# Tuning a nanobody against a ribonuclease P protein

The target was the ribonuclease P protein component from Azoarcus sp.

Target sequence: MTDPAGADERFLGAHRLHKTDEFSSVFAFRRALRGRYFMLHYRPNALTTARLGVVVAKKLAKRANVRNLVKRIARERFRRQRTVLPAHDLIVRLHAPVTEASRAALNQDLLQLFGRLPQT

Starting nanobody (the binder), numbered sequentially rather than by an antibody scheme: QVQLVETGGGLVQPGGSLRLSCTASGYTISEYSSNWVRQAPGKGLEWLSGISGGSGNTYYVDSVKGRFTISRDNAKNTLYLQMNSLQPDDTAVYFCARLSGDGDTVDFDYWGQGTQVTVSS

In silico complex, binder last:
């Protein structure tokens, strides 16, 4: 690791779902926790770390800047908790409109969801 | 211009079957992941099934395995969902959606208008 000061909280390429097949595999496993704004889909993986994908459908957030903000909040929350999460492939998916949601409310929803993940 | 159009919804009796179609225009359907997602009245979106671009790998949630079959006809640029053994709780608007994985970003970037499926007792 070339950056030890923040290494455990970094969101690296190895911590991301990259391919649509990886997303479909998690969706097909059909294990999910429901929050006020987000669904957290999960599937145990054979790796040593959790990995994250984020889905924010245009149907629920039509403006690109809103979608990007939601994705940034989800990735930041994950980064802060990654090292204590079970080794799952995770998808944070927006399932409700966020037109009146504060950044604090979105972050709290994610914090609660990540804390509810079952251990492998 | 990318467009997805669903057809084939309707009213069926419990135990019945329907075949949904989703015709893509503005792109080649086999180059992207194609998915069926439904929304029951007053509920959120529920992902049901997907078929990968290229390889054609298929994925299903357990609750529809054995009852629903996703397929793709590349020559007609059309996605299908064969739905058998329908029950009242399958009542929903069914959408097709494209999942794009360009680079490090994956998103449902295009959706159809949806087609209503009603399973009435």
């Amino acid at each position: 690791m070339t950056d030890p000061a923040g290494a455990d909280e970094r969101f690296l390429g190895a911590h991301r779902l990259h391919k649509t097949d990886e997303f479909s595999s998690v969706f097909a496993f059909r294990r999910a926790l429901r929050g006020r704004y987000f669904m957290l889909h999960y599937r145990p993986n054979a790796l040593t770390t959790a990995r994250l994908g984020v889905v924010v459908a245009k149907k629920l957030a039509k403006r690109a800047n809103v979608r990007n903000l939601v994705k940034r909040i989800a990735r930041e929350r994950f980064r802060r908790q990654r090292t204590v999460l079970p080794a799952h492939d995770l998808i944070v998916r927006l399932h409700a409109p966020v037109t009146e949601a504060s950044r604090a409310a979105l972050n709290q929803d994610l914090l609660q969801l990540f804390g509810r993940l079952p251990q492998t | 211009q990318v467009q997805l159009v669903e057809t084939g919804g309707g009213l069926v009796q419990p135990g019945g079957s329907l075949r949904l179609s989703c015709t893509a225009s503005g792109y080649t359907i086999s180059e992207y992941s194609s998915n069926w997602v439904r929304q029951a009245p007053g509920k959120g979106l529920e992902w049901l099934s997907g078929i990968s671009g290229g390889s054609g790998n298929t994925y299903y949630v357990d609750s529809v395995k054995g009852r629903f079959t996703i397929s793709r006809d590349n020559a007609k640029n059309t996605l299908y969902l064969q739905m058998n053994s329908l029950q009242p709780d399958d009542t929903a608007v069914y959408f097709c959606a494209r999942l794009s994985g360009d680079g490090d970003t994956v998103d449902f970037d295009y959706w159809g208008q949806g087609t209503q499926v009603t399973v009435s007792s």

Every structure and change in binding described here was predicted by computation, and none was measured.

## CDR3 and its neighbours

Step 1 introduced L99M+G101L, which according to the prediction made the binder better at holding the target. In CDR3, Met99 kept the old leucine's contact with target Thr20 and also reached Phe27. Binder Gly101 had only grazed the surface, whereas Leu101 rested against target His18 and Lys19. Elsewhere, the binder gained hydrogen bonds to target Asp21 and Arg30, but lost a salt bridge to target Lys71 and the packing of its own Trp111. Burying more nonpolar surface may have helped, though neither mutation was tested alone. This variant became the working design.

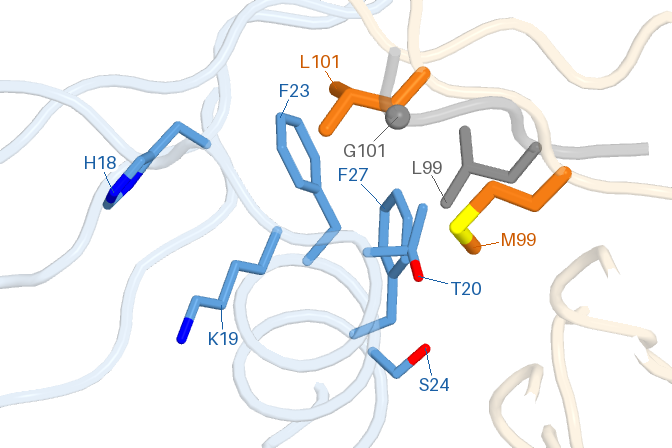
L99M+G101L near target His18, Lys19, Thr20 and Phe27, with old side chains in gray, new ones in orange and target residues in blue. In every panel, a dashed line is a polar contact in that particular model; the text goes by what most predictions agree on, which may be fewer bonds.

After S100T+D107M in step 2, the binder was predicted to hold on about as tightly as the working design. Neither serine nor threonine at CDR3 position 100 made lasting contact. Binder Asp107 had skimmed target Val56 to Lys58, while Met107 lay against Lys58 and Arg67. The framework gained packing around target Lys59, but binder Met99 lost target Phe27. The new contacts brought no net benefit, and the pair was dropped.

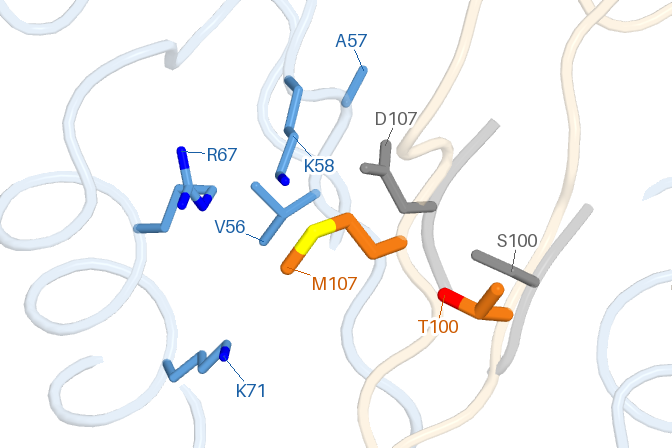
S100T+D107M, shown with target Val56, Ala57, Lys58, Arg67 and Lys71.

In step 3, the sequence containing N35S+G103A+D107M bound more tightly in the model. In CDR1, Ser35 gave up the asparagine's faint contact with target Ser24. In CDR3, Ala103 brushed target Arg16 and Leu17, and Met107 settled against target Val56 and Lys58. Binder Ser33 also gained a hydrogen bond to target Thr20. Methionine suits a valine and the hydrocarbon stem of a lysine, but D107M had also been part of the tie in step 2, so its companions probably mattered. All three mutations joined the working design.

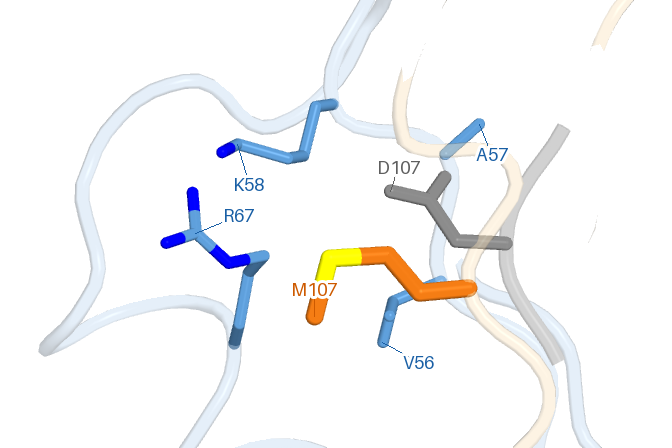
D107M beside target Val56, Ala57, Lys58 and Arg67.

## CDR2 and the target helix at Asp21

Step 4 tried S52N+S55Y, which left the working design as by far the better predicted binder. Asn52 pressed on target Asp21, which the serine had only grazed, while binder Tyr55 found no steady partner. Binder Asn57 and Tyr59 lost their hydrogen bonds to that same aspartate. Larger side chains in CDR2 may have disturbed the donors arranged around its carboxylate, and neither mutation was kept.

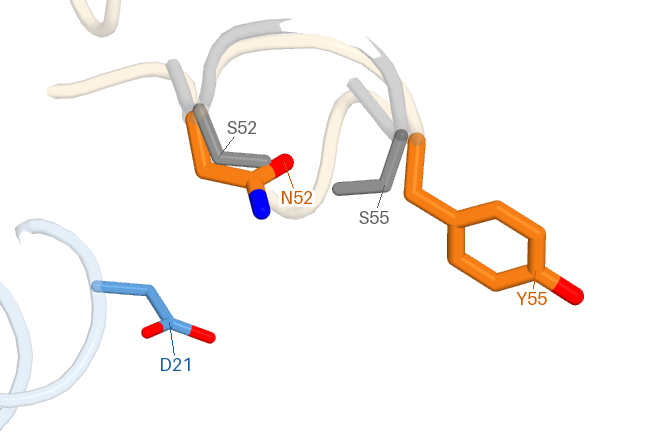
S52N+S55Y, shown with target Asp21.

## CDR3 along the target strand

In step 5, the L101K+F108Y variant lost heavily to the working design on predicted affinity. It could not be placed reliably on the target, so only the old contacts offered clues. Binder Leu101 had leaned on target Lys19 and Phe23, where a lysine might meet charge repulsion. Binder Phe108 had nestled among target Phe27, Val55 and Ala57, a nonpolar patch that might not accommodate tyrosine's hydroxyl. Either mutation could have been responsible, and both were discarded.

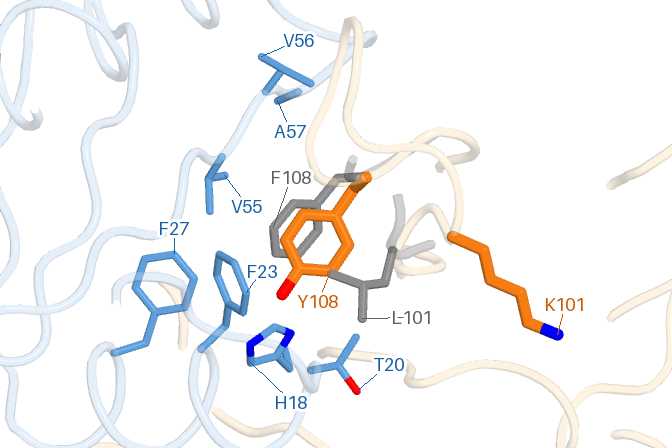
L101K+F108Y laid onto the earlier design's pose, near target Phe23, Phe27, Val55 and Ala57.

Step 6 brought A103G+T105V+M107D, which by the prediction made the binder worse at holding the target. Binder Thr105 had packed against target Val54 and Lys71 and hydrogen-bonded to Arg75. Valine, similar in shape but lacking the hydroxyl, kept only the packing. Binder Gly103 and Asp107 made only glancing contacts, and hydrogen bonds were lost between the CDR3 backbone and target Val56, and between binder Asn57 and target Asp21. The cost could not be divided between T105V and the two reversions, and the working design stood.

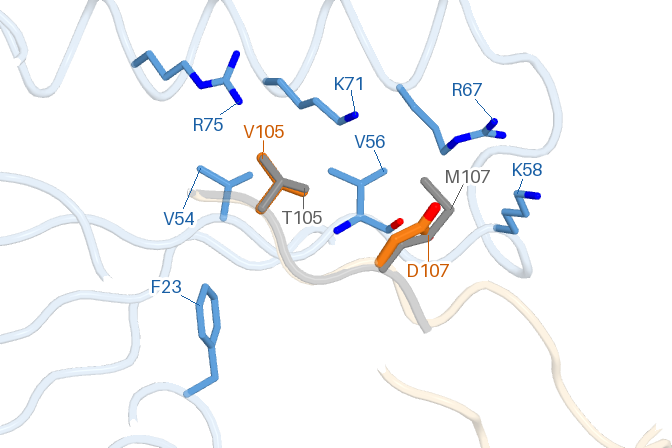
T105V+M107D with target Val54, Val56, Lys58, Lys71 and Arg75.

## The binder loops across helix and strand

After S52N+M99N in step 7, the binder was expected to hold on far more loosely than the working design, and no dependable complex emerged. Binder Ser52 had sat at the edge of target Asp21, and binder Met99 against target Thr20. A shorter, polar asparagine at 99 may have sacrificed that packing, although S52N had also featured in the loss at step 4. Both were set aside.

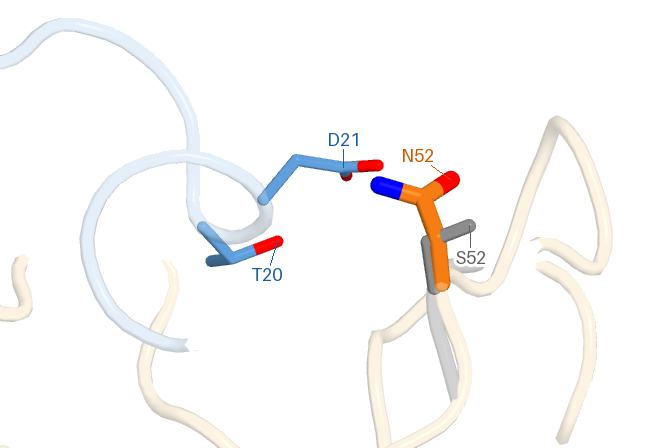
S52N laid onto the earlier design's pose, beside target Thr20 and Asp21.

In step 8, the sequence containing Y59R+D104E was computed to bind far more loosely and was dropped. Its position on the target was uncertain. Binder Tyr59 had hydrogen-bonded to target Asp21 and spread its ring over Ser24 and Ser25, a fit that flexible arginine might not reproduce. Binder Asp104 had contacted target Phe11 and Arg16 and formed a salt bridge with Arg75. Glutamate preserved the charge, but its extra length may have been awkward there.

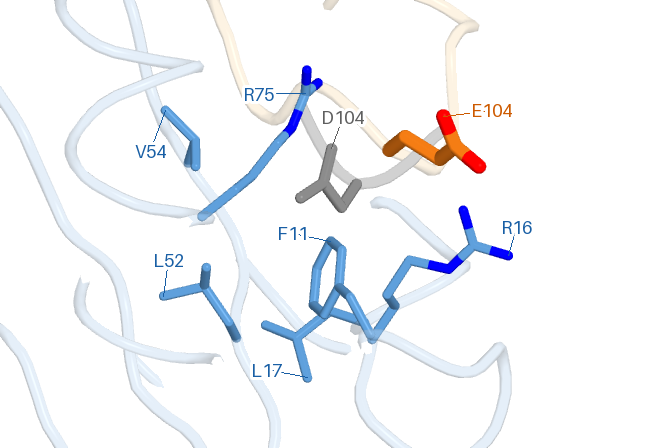
D104E laid onto the earlier design's pose, among target Phe11, Arg16, Val54 and Arg75.

Step 9 tested M99S alone, and the working design remained much the better predicted binder. With serine replacing the methionine that had rested on target Thr20, no convincing bound arrangement was found. This time the loss belonged to a single mutation. Since leucine had also packed there in the starting design, binder position 99 seemed to need a sizeable nonpolar side chain.

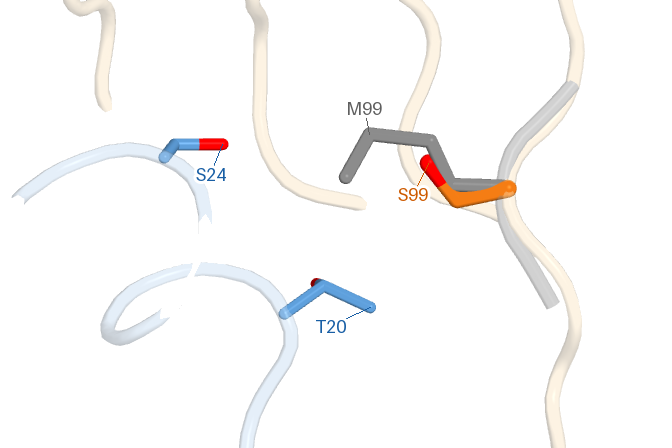
M99S laid onto the earlier design's pose, next to target Thr20 and Ser24.

In step 10, the Y59Q+V106Y+M107F variant lost on predicted affinity by a wide margin and was not kept. Its new contacts could not be established. Binder Val106 had touched target Phe23 while its backbone paired with Val54 and Val56, and binder Met107 had lain on target Val56 and Lys58. Adjacent aromatic rings may have crowded this close pairing, while binder Gln59 lacked the ring that had covered the target helix.

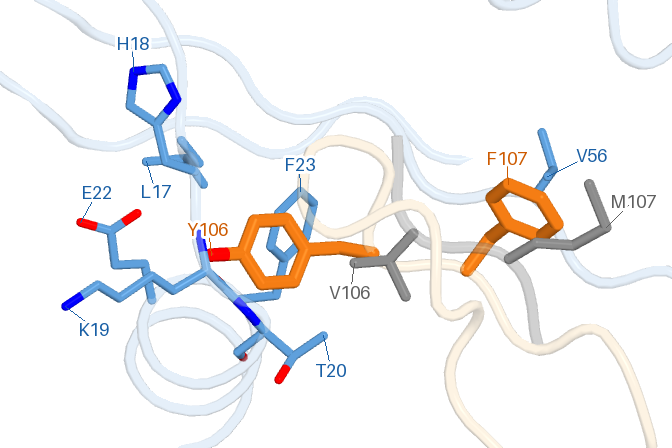
V106Y+M107F laid onto the earlier design's pose, with target Leu17, His18, Phe23 and Val56.

Step 11 combined N57R+M99L+M107D, which according to the prediction made the binder far worse at holding the target. No trustworthy placement resulted. The mutations replaced binder Asn57, a hydrogen-bond partner of target Asp21, and the methionines lying against target Thr20, Val56 and Lys58. Because the starting binder had formed an interface with Leu99 and Asp107, its new Arg57 was a reasonable but unproven suspect. The working design was unchanged.

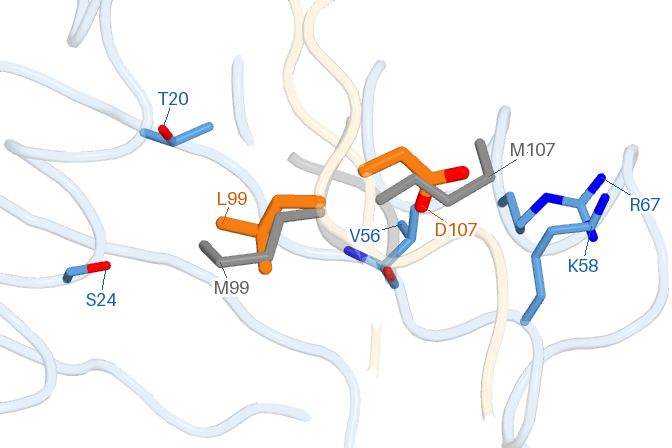
M99L+M107D laid onto the earlier design's pose, with target Thr20, Val56, Lys58 and Arg67.

## The CDR3 tip and the flanking contacts

After S33Y+S52M+D104K in step 12, the modelled binder held on far more loosely than the working design and had no well-defined position. In CDR1, Ser33 had hydrogen-bonded to target Thr20, and bulkier residues at binder positions 33 and 52 may have crowded that helix. Binder Lys104 would also have put a positive charge near target Arg16 and Arg75. None of the three was carried forward.

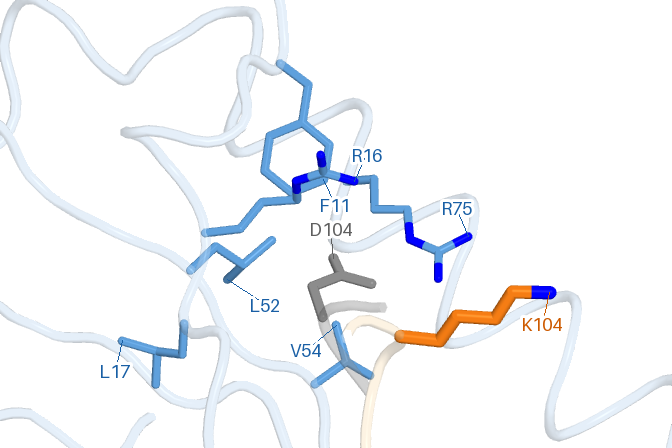
D104K laid onto the earlier design's pose, among target Phe11, Arg16, Val54 and Arg75.

In step 13, the sequence containing D104G was predicted to bind far more tightly, and it became the working design. Glycine surrendered the aspartate's packing against target Phe11 and Arg16 and its salt bridge with Arg75, but kept the backbone hydrogen bond to Val54. The backbone of binder Ala103 now bonded to target Arg75. Glycine can adopt backbone angles that other residues resist, so it may have let the loop sit with less strain. An exposed salt bridge can also be worth little, because both charges must shed water to form it.

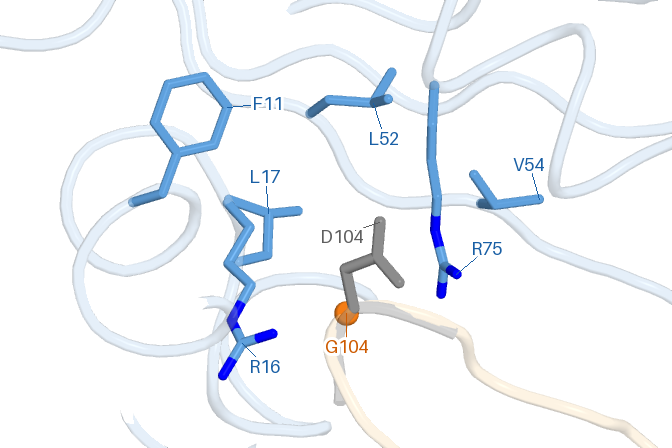
D104G among target Phe11, Arg16, Val54 and Arg75.

Step 14 tried S52I+D102E, which left the new working design as the better predicted binder. Binder Ile52 packed against target Thr20 and Asp21, where serine had made little contact, and binder Glu102 lost the aspartate's fleeting touch on target Arg75. Placing a nonpolar group against the Asp21 carboxylate may have cost more than the packing returned, though the contacts did not settle the cause. The pair was dropped.

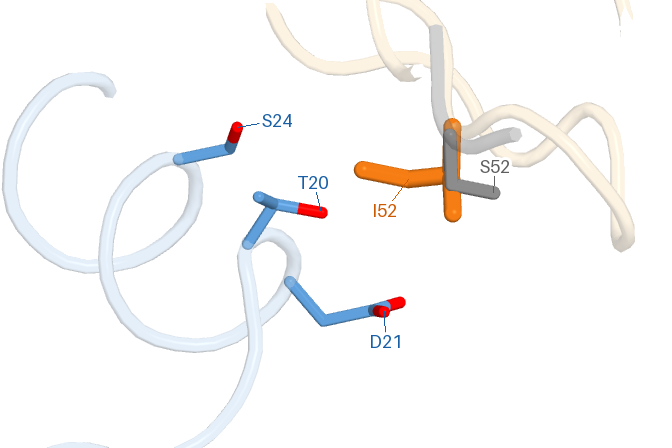
S52I beside target Thr20, Asp21 and Ser24.

In step 15, the L101I+A103E+V106M variant fell far behind on predicted affinity and was discarded. Binder Ile101 added contacts with target His18 and Thr20, and binder Met106 with target Phe27 and Val55. However, binder position 103 lost its backbone bond to target Arg75, binder Phe108 lost its backbone bond to target Val56, and framework residues Leu45 and Phe95 came away from target Lys59. The extra bulk may have shifted the binder, trading well-aligned hydrogen bonds for side-chain contact.

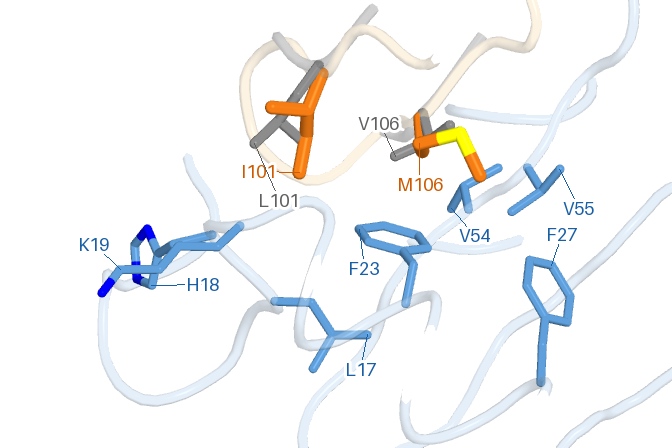
L101I+V106M with target His18, Lys19, Phe23, Phe27 and Val55.

Step 16 introduced S52E+G104A+T105Q, which by the prediction made the binder much worse at holding the target. Its bound structure was unresolved, leaving several possible causes. Binder Glu52 would have faced a like charge in target Asp21, alanine restored a side chain at binder position 104, and binder Gln105 may have been too long to mimic threonine's fit against target Val54, Lys71 and Arg75. The working design was retained.

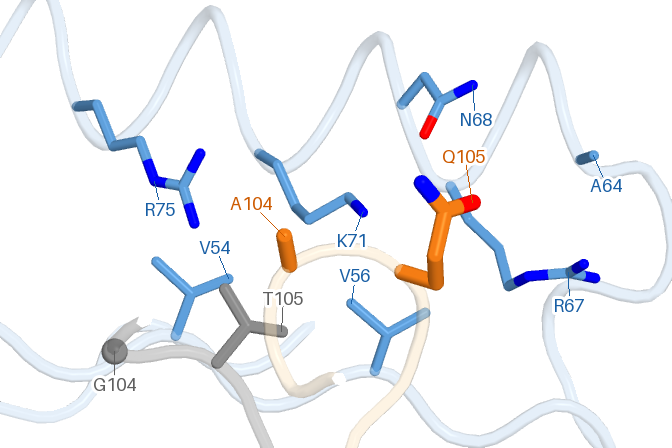
G104A+T105Q laid onto the earlier design's pose, near target Val54, Val56, Lys71 and Arg75.

After Y59K+M99T in step 17, the binder was predicted to hold on far more loosely than the working design, and it could not be positioned with any certainty. Lysine removed the ring and hydroxyl that binder Tyr59 had presented to target Asp21, Ser24 and Ser25. Binder Thr99 offered target Thr20 a small, polar partner, much as serine had in step 9. Neither mutation was kept.

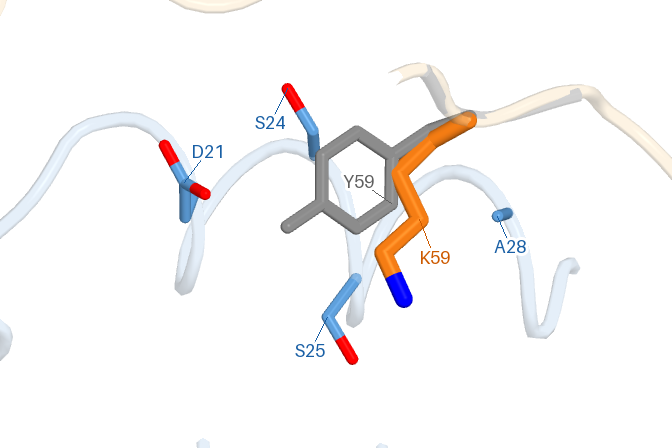
Y59K laid onto the earlier design's pose, with target Asp21, Ser24, Ser25 and Ala28.

## The whole interface

The best design overall came from step 13 and carried N35S+L99M+G101L+G103A+D104G+D107M. It was predicted to bind far better than the starting nanobody, with a confidently modelled interface.

Final sequence: QVQLVETGGGLVQPGGSLRLSCTASGYTISEYSSSWVRQAPGKGLEWLSGISGGSGNTYYVDSVKGRFTISRDNAKNTLYLQMNSLQPDDTAVYFCARMSLDAGTVMFDYWGQGTQVTVSS

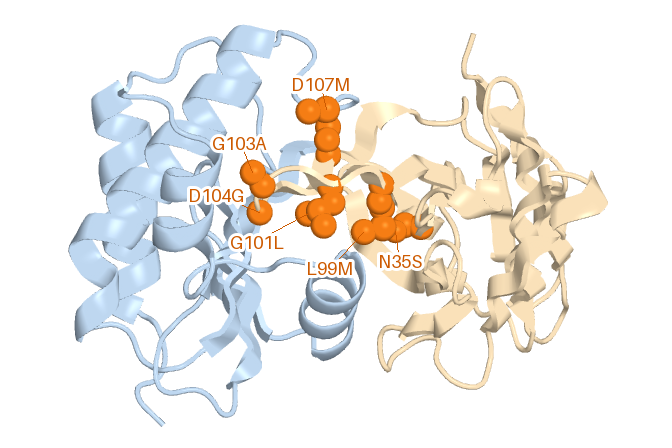
The final complex, with the target in pale blue, the binder in pale orange and side chains that differ from the start as orange spheres.

The predictions favored a CDR3 that ran along the target strand, with binder Gly104, Val106 and Phe108 bonding backbone to backbone with target Val54, Val56 and Lys58. Glycine in place of aspartate at 104 was the clearest single gain. Around it, the favored binder had a small hydroxyl-bearing Thr105 for target Arg75, a flexible nonpolar Met107 for target Lys58 and Arg67, and an aromatic Phe108 for target Val55 and Ala57.

On the target helix from Thr20 to Ala28, the predictions favored nonpolar bulk at binder positions 99 and 101, hydrogen-bonding side chains at Ser33, Asn57 and Tyr59, and a small Ser52. The framework also contributed, although its contacts were never tested by mutation: binder Trp47 covered the helix, binder Glu46 paired with target Arg30, and binder Leu45, Phe95 and Trp111 gathered around target Lys59.

The predictions argued against a small polar residue at binder position 99. Less certainly, because those mutations came in groups, they also argued against enlarging binder Ser52 or Val106, replacing Tyr59, or adding side-chain contact at the expense of the hydrogen bonds to target Asp21 and the strand.